Scientist: How does a nanobody grip a largely helical surface where valines lie among lysines and an arginine? Covering hydrophobic groups is favorable, but taking water away from charges has a cost. The target is a bacterial stress responsive alpha-beta barrel domain protein.

Target: MTGAGRTEEKLMLKHIVFIKFKKDATEAEIADMEKGLRALPSIIPEIKGFEFGRDVVRAERSYDFALVAAFADLDAMKRYQVHPSHVEVVGKVKKVAEGLLAVDFTY

Starting nanobody: DVQLVESGGGLVQAGGSLRLSCAASGFTFSDYIMYWGRQAPGKGREWVSGIYSDGGSPAYASSVKGRFTISRDNAKNTLYLQMNNLKPEDTALYYCARHKSPGDWDDDFYWGQGTQVTVSS

The predicted pose of the binder on its target:
């Protein structure tokens, strides 16, 4: 393509979350959160991509953990967010997180 | 004061229907995601359904999907759960809960006191 050629196809949605852990968060609590997250793609069909992990660079500006998820559209992400299995995981995140940032964009 | 007051529970035969209500006060209802949960005798709490702050995007636990319908009326500050084709396994204390948004770190889950639903065979 000599220039940008775009169809008017529907855009997908990327959901990105950064988590900063509490100083007193335990490895057991963080692992429990990770286990909850790992189970969600098999339970919540709206999830089209789901990757997460702990930061390995550990720079001064680094957060501790990130989740990158993909959805067909905003309505699908909203159904994910209110899903009973997701709210269970929210409870686990609240035990370990002192801060959380999110960016949601279409692509 | 924040209040969530559930009503509409009762005794119903299997196959029957009930509609639960949750009246909210003391906060801006339309800013909050709302949930229904339940607790059966001798069991832990389980989440049943959730609905986005604007009244869209409902989701359900697999055990109730297709039988239960969550809805809300933001003008009346009220959350609803329409329960159809009730089964004895649905017997539980049903409670509503609020959370401002998934990942909002400054907010707590807040729960109502609940309304009892008993389904006889």
């Amino acid at each position: 393509m000599t220039g940008a050629g775009r169809t008017e196809e529907k855009l997908m949605l990327k959901h990105i979350v950064f988590i900063k852990f509490k100083k007193d968060a335990t490895e057991a609590e963080i692992a429990d959160m990770e286990k909850g997250l790992r189970a969600l793609p098999s339970i919540i069909p709206e999830i089209k991509g789901f990757e997460f992990g702990r930061d390995v660079v550990r720079a001064e500006r680094s957060y501790d953990f990130a989740l990158v998820a993909a959805f067909a559209d905003l309505d699908a992400m909203k159904r994910y967010q209110v899903h009973p299995s997701h709210v269970e995981v929210v409870g686990k995140v609240k035990k370990v997180a002192e801060g959380l940032l999110a960016v949601d964009f279409t692509y | 004061d924040v209040q969530l007051v559930e009503s509409g529970g009762g005794l119903v035969q299997a196959g029957g229907s009930l509609r639960l209500s949750c009246a909210a006060s003391g906060f801006t209802f339309s800013d909050y995601i709302m949930y229904w949960g339940r607790q059966a005798p001798g069991k832990g709490r389980e989440w049943v359904s959730g609905i986005y702050s604007d009244g869209g995007s409902p989701a359900y636990a697999s055990s109730v999907k297709g039988r239960f319908t969550i809805s809300r009326d933001n003008a009346k500050n009220t959350l609803y759960l329409q329960m159809n084709n009730l089964k004895p396994e649905d017997t539980a204390l049903y409670y509503c809960a609020r959370h401002k948004s998934p990942g909002d770190w400054d907010d707590d889950f807040y729960w109502g006191q609940g309304t009892q639903v008993t389904v006889s065979s």

Colleague: All the structures and binding effects here are computed, not measured. Numbering runs sequentially along each chain, with no antibody scheme. Each round makes substitutions in the reference, the best nanobody so far, and is judged against it.

Scientist: What does Y52L do in CDR2?

Colleague: It is predicted to bind far worse. Leucine still rests against target K78, but binder D54 loses its salt bridge to that lysine, and CDR3 contacts rearrange. The broad ring may help organize its surroundings.

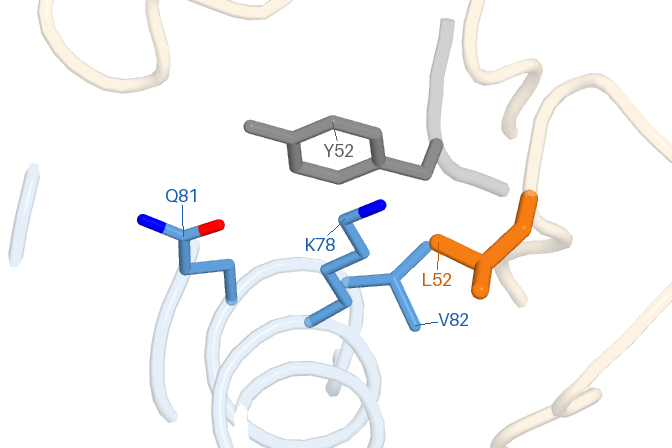
Y52L near target K78, Q81 and V82, with the old side chain gray, the new one orange and target residues blue. Each close-up shows one of several predicted models, with close polar atoms joined by dashes; the text counts only contacts that most of the models share.

Scientist: And Y35R/H99F?

Colleague: That is expected to hurt badly. In CDR1, Y35 covers target V82 and V87, while H99 in CDR3 hydrogen-bonds to target K94. The variant has no reliable placement. Putting a charge against valines and removing a hydrogen bond could both contribute.

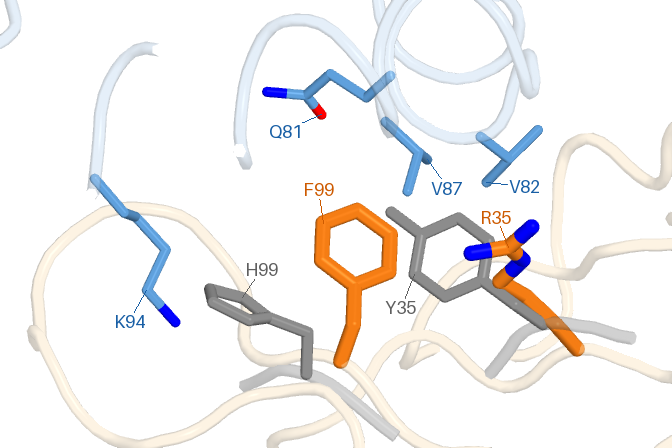
Y35R/H99F with target Q81, V82, V87 and K94.

Scientist: What about I33P/H99K/P102K?

Colleague: It is expected to reduce affinity. Proline only grazes target V82, where isoleucine packs, and neither lysine finds a lasting partner, so the old contacts with target K94 and Q81 go. Added positive charge may suit this lysine-bearing surface poorly.

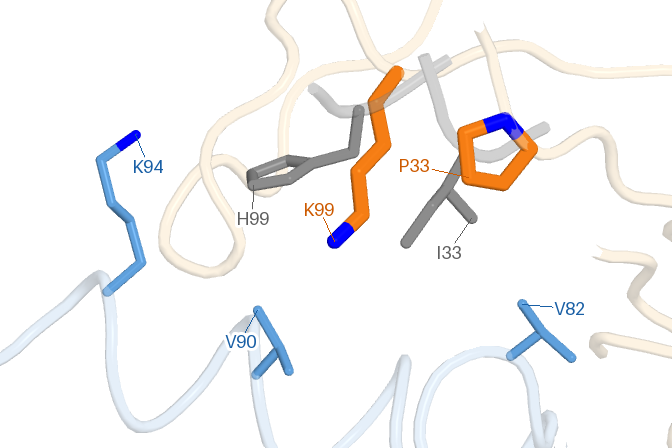
H99K and I33P with target V82, V90 and K94.

Scientist: How does I33Q/I51R/F109N fare?

Colleague: It is predicted to be very harmful, with no dependable complex. In the reference, I33 meets target V82, I51 skims it, and F109 lies against target V87, V90 and K94. Making all three polar probably sacrifices hydrophobic packing.

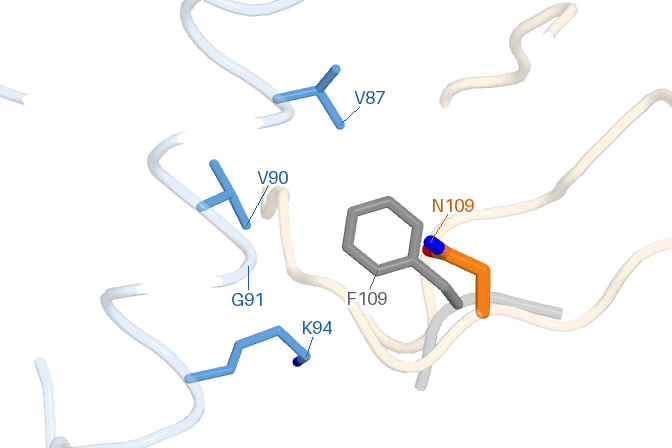
F109N overlaid on the reference pose, with target V87, V90, G91 and K94.

Scientist: And G50F alone?

Colleague: Predicted binding is much worse. This CDR2 glycine just brushes target V82, and with phenylalanine no convincing arrangement emerges. There seems to be little room for a ring in the existing pose.

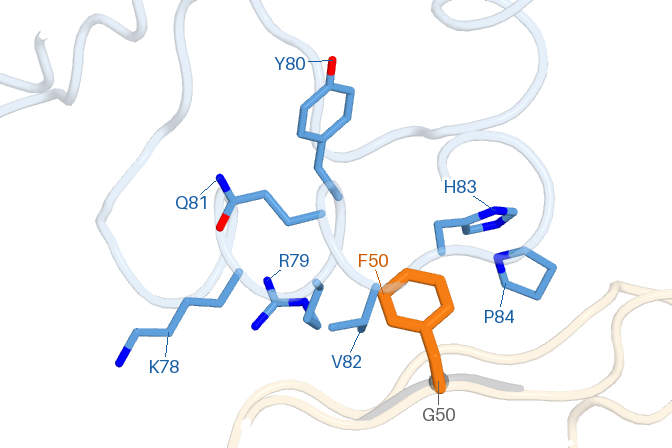
G50F overlaid on the reference pose, with target residues K78 through P84.

Scientist: What happens with G50W/W105I/D107Y?

Colleague: It is expected to hurt. The nanobody shifts, and W50 settles against target H83 and P84, so a ring apparently fits if the binder moves. In CDR3, I105 meets target V90 and K94 instead of tryptophan's patch around V93 and L100, while Y107 lacks the old backbone hydrogen bond to target K94.

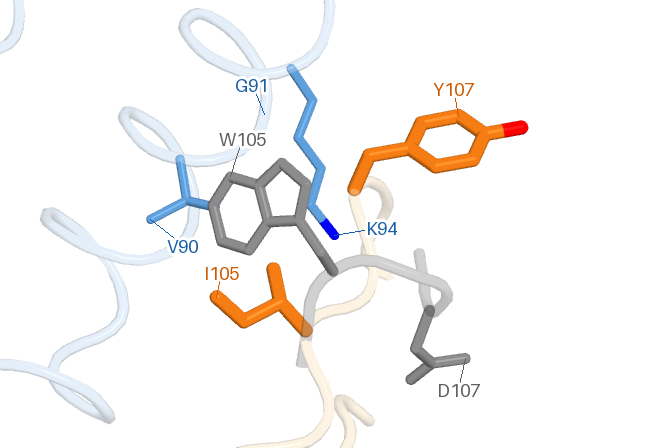
W105I and D107Y with target V90, G91 and K94, the old binder overlaid on the new pose.

Scientist: And Y35N/D54S/F109D?

Colleague: A large loss of affinity is expected, and the placement becomes uncertain. The substitutions remove aromatic cover from target V82, V87 and V90, along with the acid paired with target K78. Any of these losses could matter.

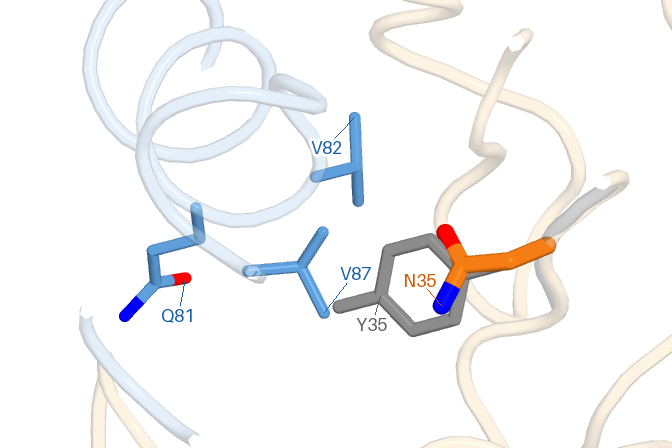
Y35N overlaid on the reference pose, with target Q81, V82 and V87.

Scientist: What about G50L/D108Q?

Colleague: The pair is predicted to be very harmful. The original residues only brush target V82 and K94, respectively, and the variant gives no trustworthy pose. Crowding at position 50 is plausible, though D108Q may contribute.

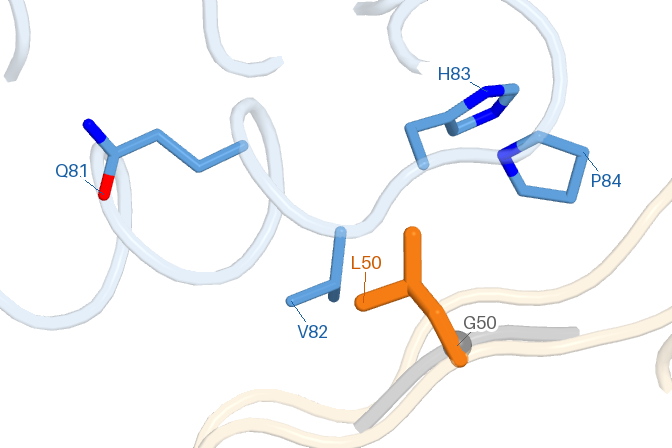
G50L overlaid on the reference pose, with target Q81, V82, H83 and P84.

Scientist: And I33Y/Y35D in CDR1?

Colleague: It is expected to hurt greatly. Both original side chains lie against target V82, and no clear binding mode remains. Aspartate is probably costly to bury there, and a tyrosine nearby does not rescue the design.

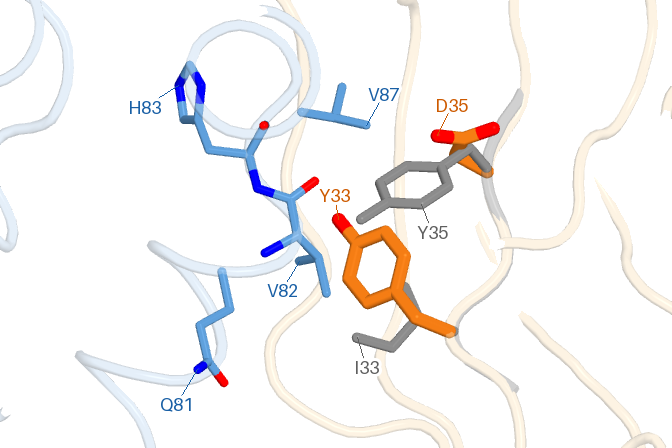
I33Y/Y35D overlaid on the reference pose, with target Q81, V82, H83 and V87.

Scientist: How about Y52L/S57D/D107F?

Colleague: It is predicted to bind far worse. In the reference, Y52 and S57 meet target K78, and D107 bonds to target K94. An acid near target K78 and R79 looks reasonable, but the variant cannot be placed reliably, and Y52L alone is already predicted to be damaging.

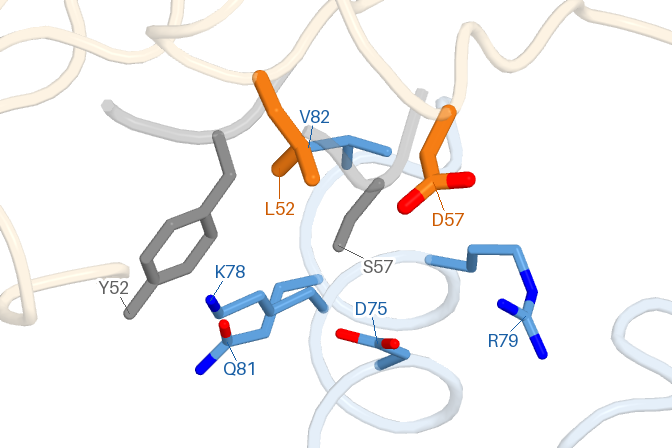
S57D and Y52L with target D75, K78, R79, Q81 and V82.

Scientist: What does D54E/G103M do?

Colleague: It is predicted to be harmless, with no gain, so the reference stays. The longer acid keeps the salt bridge to target K78. Methionine finds no stable contact, whereas glycine grazes target L100.

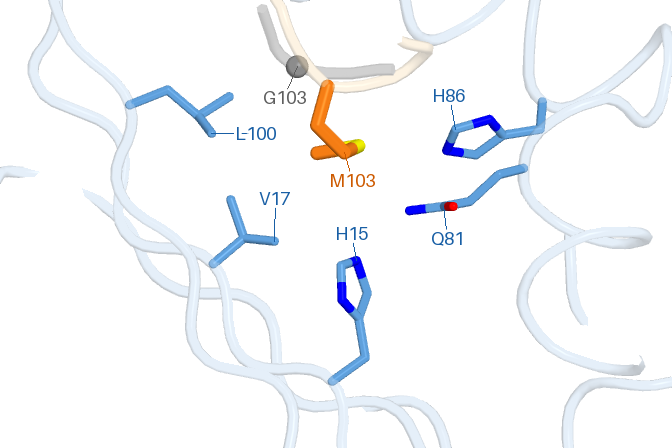
G103M with target H15, V17, Q81, H86 and L100.

Scientist: And Y52F?

Colleague: Expected affinity is about the same, and it is not kept. Phenylalanine still lies against target K78 and also reaches V82. Set beside Y52L, this suggests that the ring matters and the hydroxyl is dispensable.

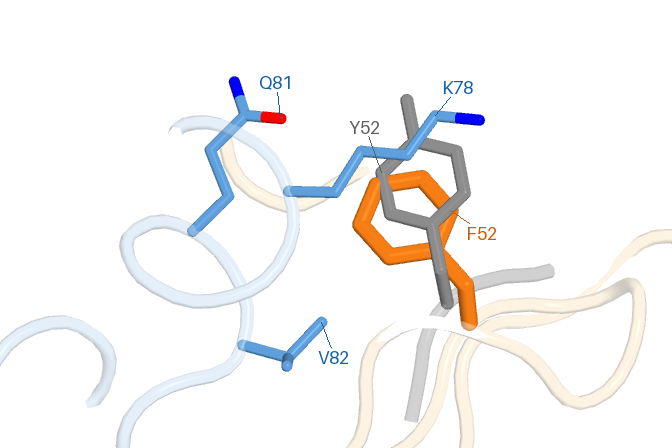
Y52F with target K78, Q81 and V82.

Scientist: What about S57N/P58A?

Colleague: It is expected to enhance affinity and becomes the reference. Serine simply rests against target K78 and R79, while asparagine keeps those contacts and hydrogen-bonds to target D75 and R79. An amide can both donate and accept, which suits that pair of opposite charges. Position 58 stays at the margin, though removing proline could also alter the backbone.

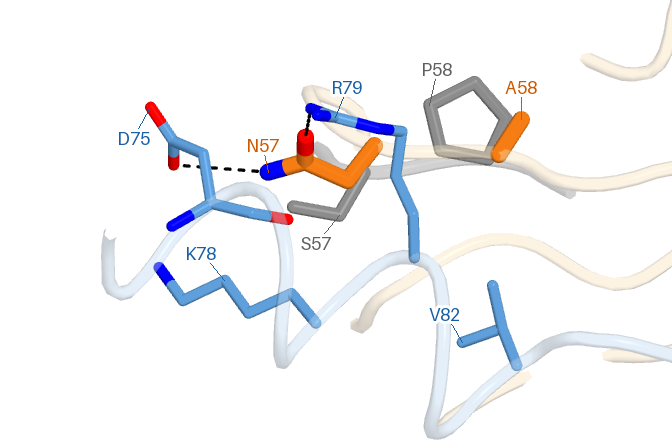
S57N/P58A with target D75, K78, R79 and V82.

Scientist: From there, A58P/H99K?

Colleague: That is predicted to be very harmful. Lysine loses histidine's hydrogen bond to target K94, and binder N57 loses its bond to target D75, perhaps because proline constrains it. New contacts, including a salt bridge from binder D106 to target K94, do not compensate.

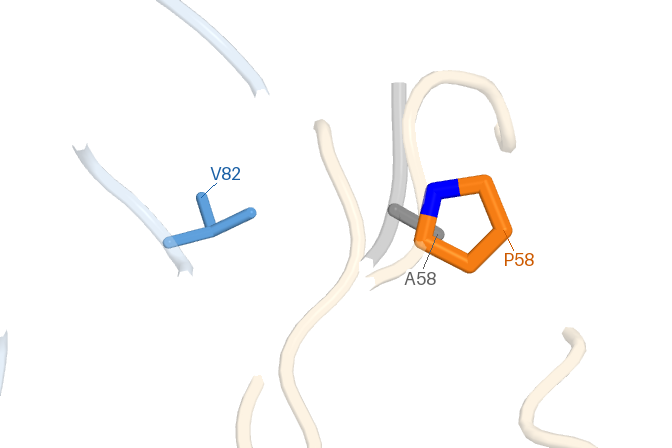
A58P with target V82.

Scientist: And N57T/A59D/D104E?

Colleague: It is expected to reduce affinity sharply. Threonine lacks asparagine's hydrogen bonds. D59 still sits on target V82 and H83 but brings its charge near target E46, where repulsion is likely. E104 gains a hydrogen bond to target Q81, apparently too little to offset the rest.

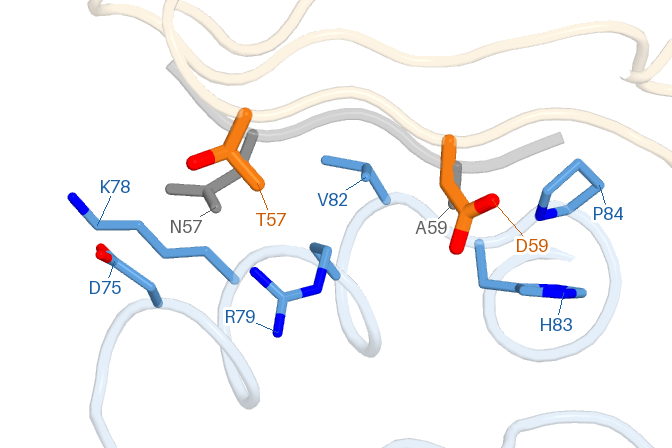
N57T and A59D with target D75, K78, R79, V82, H83 and P84.

Scientist: How does I33A/D104E/D107A fare?

Colleague: It is predicted to be helpful, and all three carry forward. A107 trades a backbone hydrogen bond to target K94 for packing against V90 and K94. Binder W105 gains target V90 while leaving A97 and E98. A33 only skims target V82, and E104 has no steady partner. Better hydrophobic cover around target V90 may explain the gain, but no substitution is isolated.

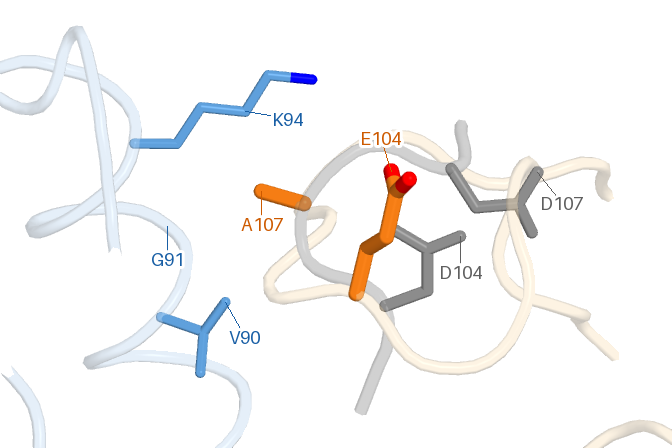
D107A and D104E with target V90, G91 and K94, the old binder overlaid on the new pose.

Scientist: And G56I?

Colleague: It is predicted to bind better and becomes the reference. Neither residue at this CDR2 position makes lasting contact with the target, so the contacts do not explain the gain.

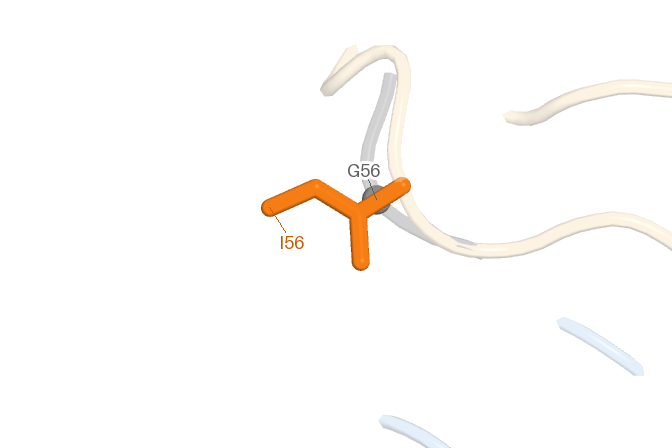
G56I, with no target residue close enough to draw.

Scientist: What about G50A/D54R?

Colleague: It is expected to hurt badly. Alanine packs against target V82, but arginine gives up the salt bridge to target K78, and binder N57 loses its hydrogen bonds. Charge reversal beside a lysine is a likely cause, although even a methyl at position 50 might disturb the fit.

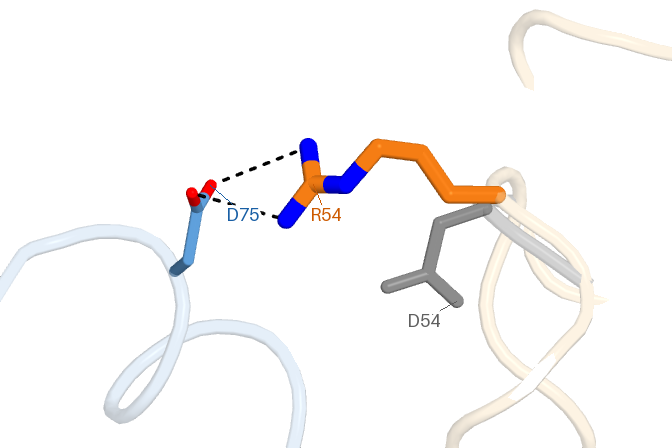
D54R with target D75, the old binder overlaid on the new pose.

Scientist: And W105Y/A107F?

Colleague: It is predicted to be harmless but no better, so it is not adopted. Tyrosine keeps target L100 and hydrogen-bonds to target H15, while F107 covers target V90 and V93, which position 105 vacates. Binder D106 loses its salt bridge to target K94. The gains and losses seem to cancel.

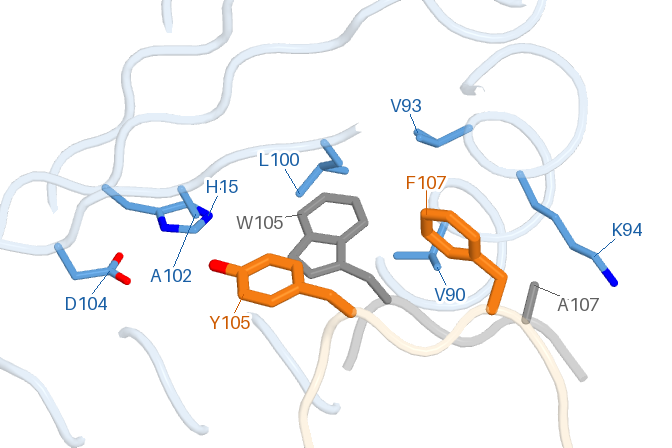
W105Y/A107F with target H15, V90, V93, K94 and L100.

Scientist: Which design comes out best overall?

Colleague: The one carrying I33A/G56I/S57N/P58A/D104E/D107A. It is predicted to bind far better than the start, with a confidently modelled interface.

Final nanobody: DVQLVESGGGLVQAGGSLRLSCAASGFTFSDYAMYWGRQAPGKGREWVSGIYSDGINAAYASSVKGRFTISRDNAKNTLYLQMNNLKPEDTALYYCARHKSPGEWDADFYWGQGTQVTVSS

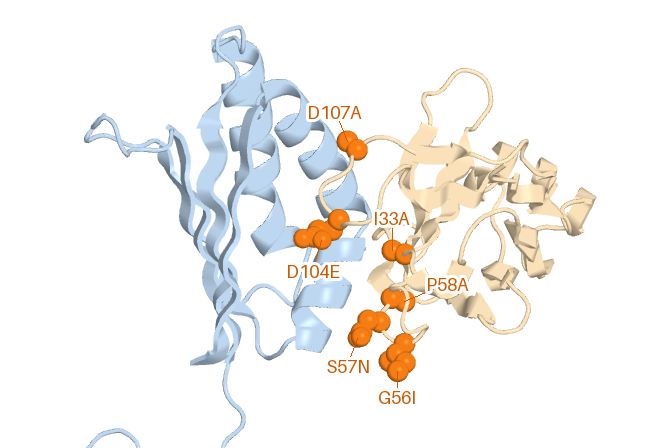
The final complex, with the target pale blue, the binder pale orange and side chains that differ from the start as orange spheres.

Scientist: So what does this target want from a binder?

Colleague: The predictions favor a hydrophobic center with matched polar groups around it. Binder Y35, framework W47, A59 and F109 cover the patch formed by target V82, P84 and V87, with glycine at binder position 50 leaving room. W105 and A107 extend that cover around target V90, and tyrosine with phenylalanine serves about as well.

In CDR2, the predictions favor an aromatic ring at 52 and an acid at 54 for target K78. They also favor N57, alongside A58, to bridge target D75 and R79, and I56 for reasons that remain unclear. In CDR3, D106 and D108 pair with target K94.

They argue against leucine at 52 and bulk at 50. On the weaker evidence of combined substitutions, they also disfavor swapping the rings at 35 or 109 for polar or charged groups, replacing H99, or placing a positive charge at 54 or an acid at 59.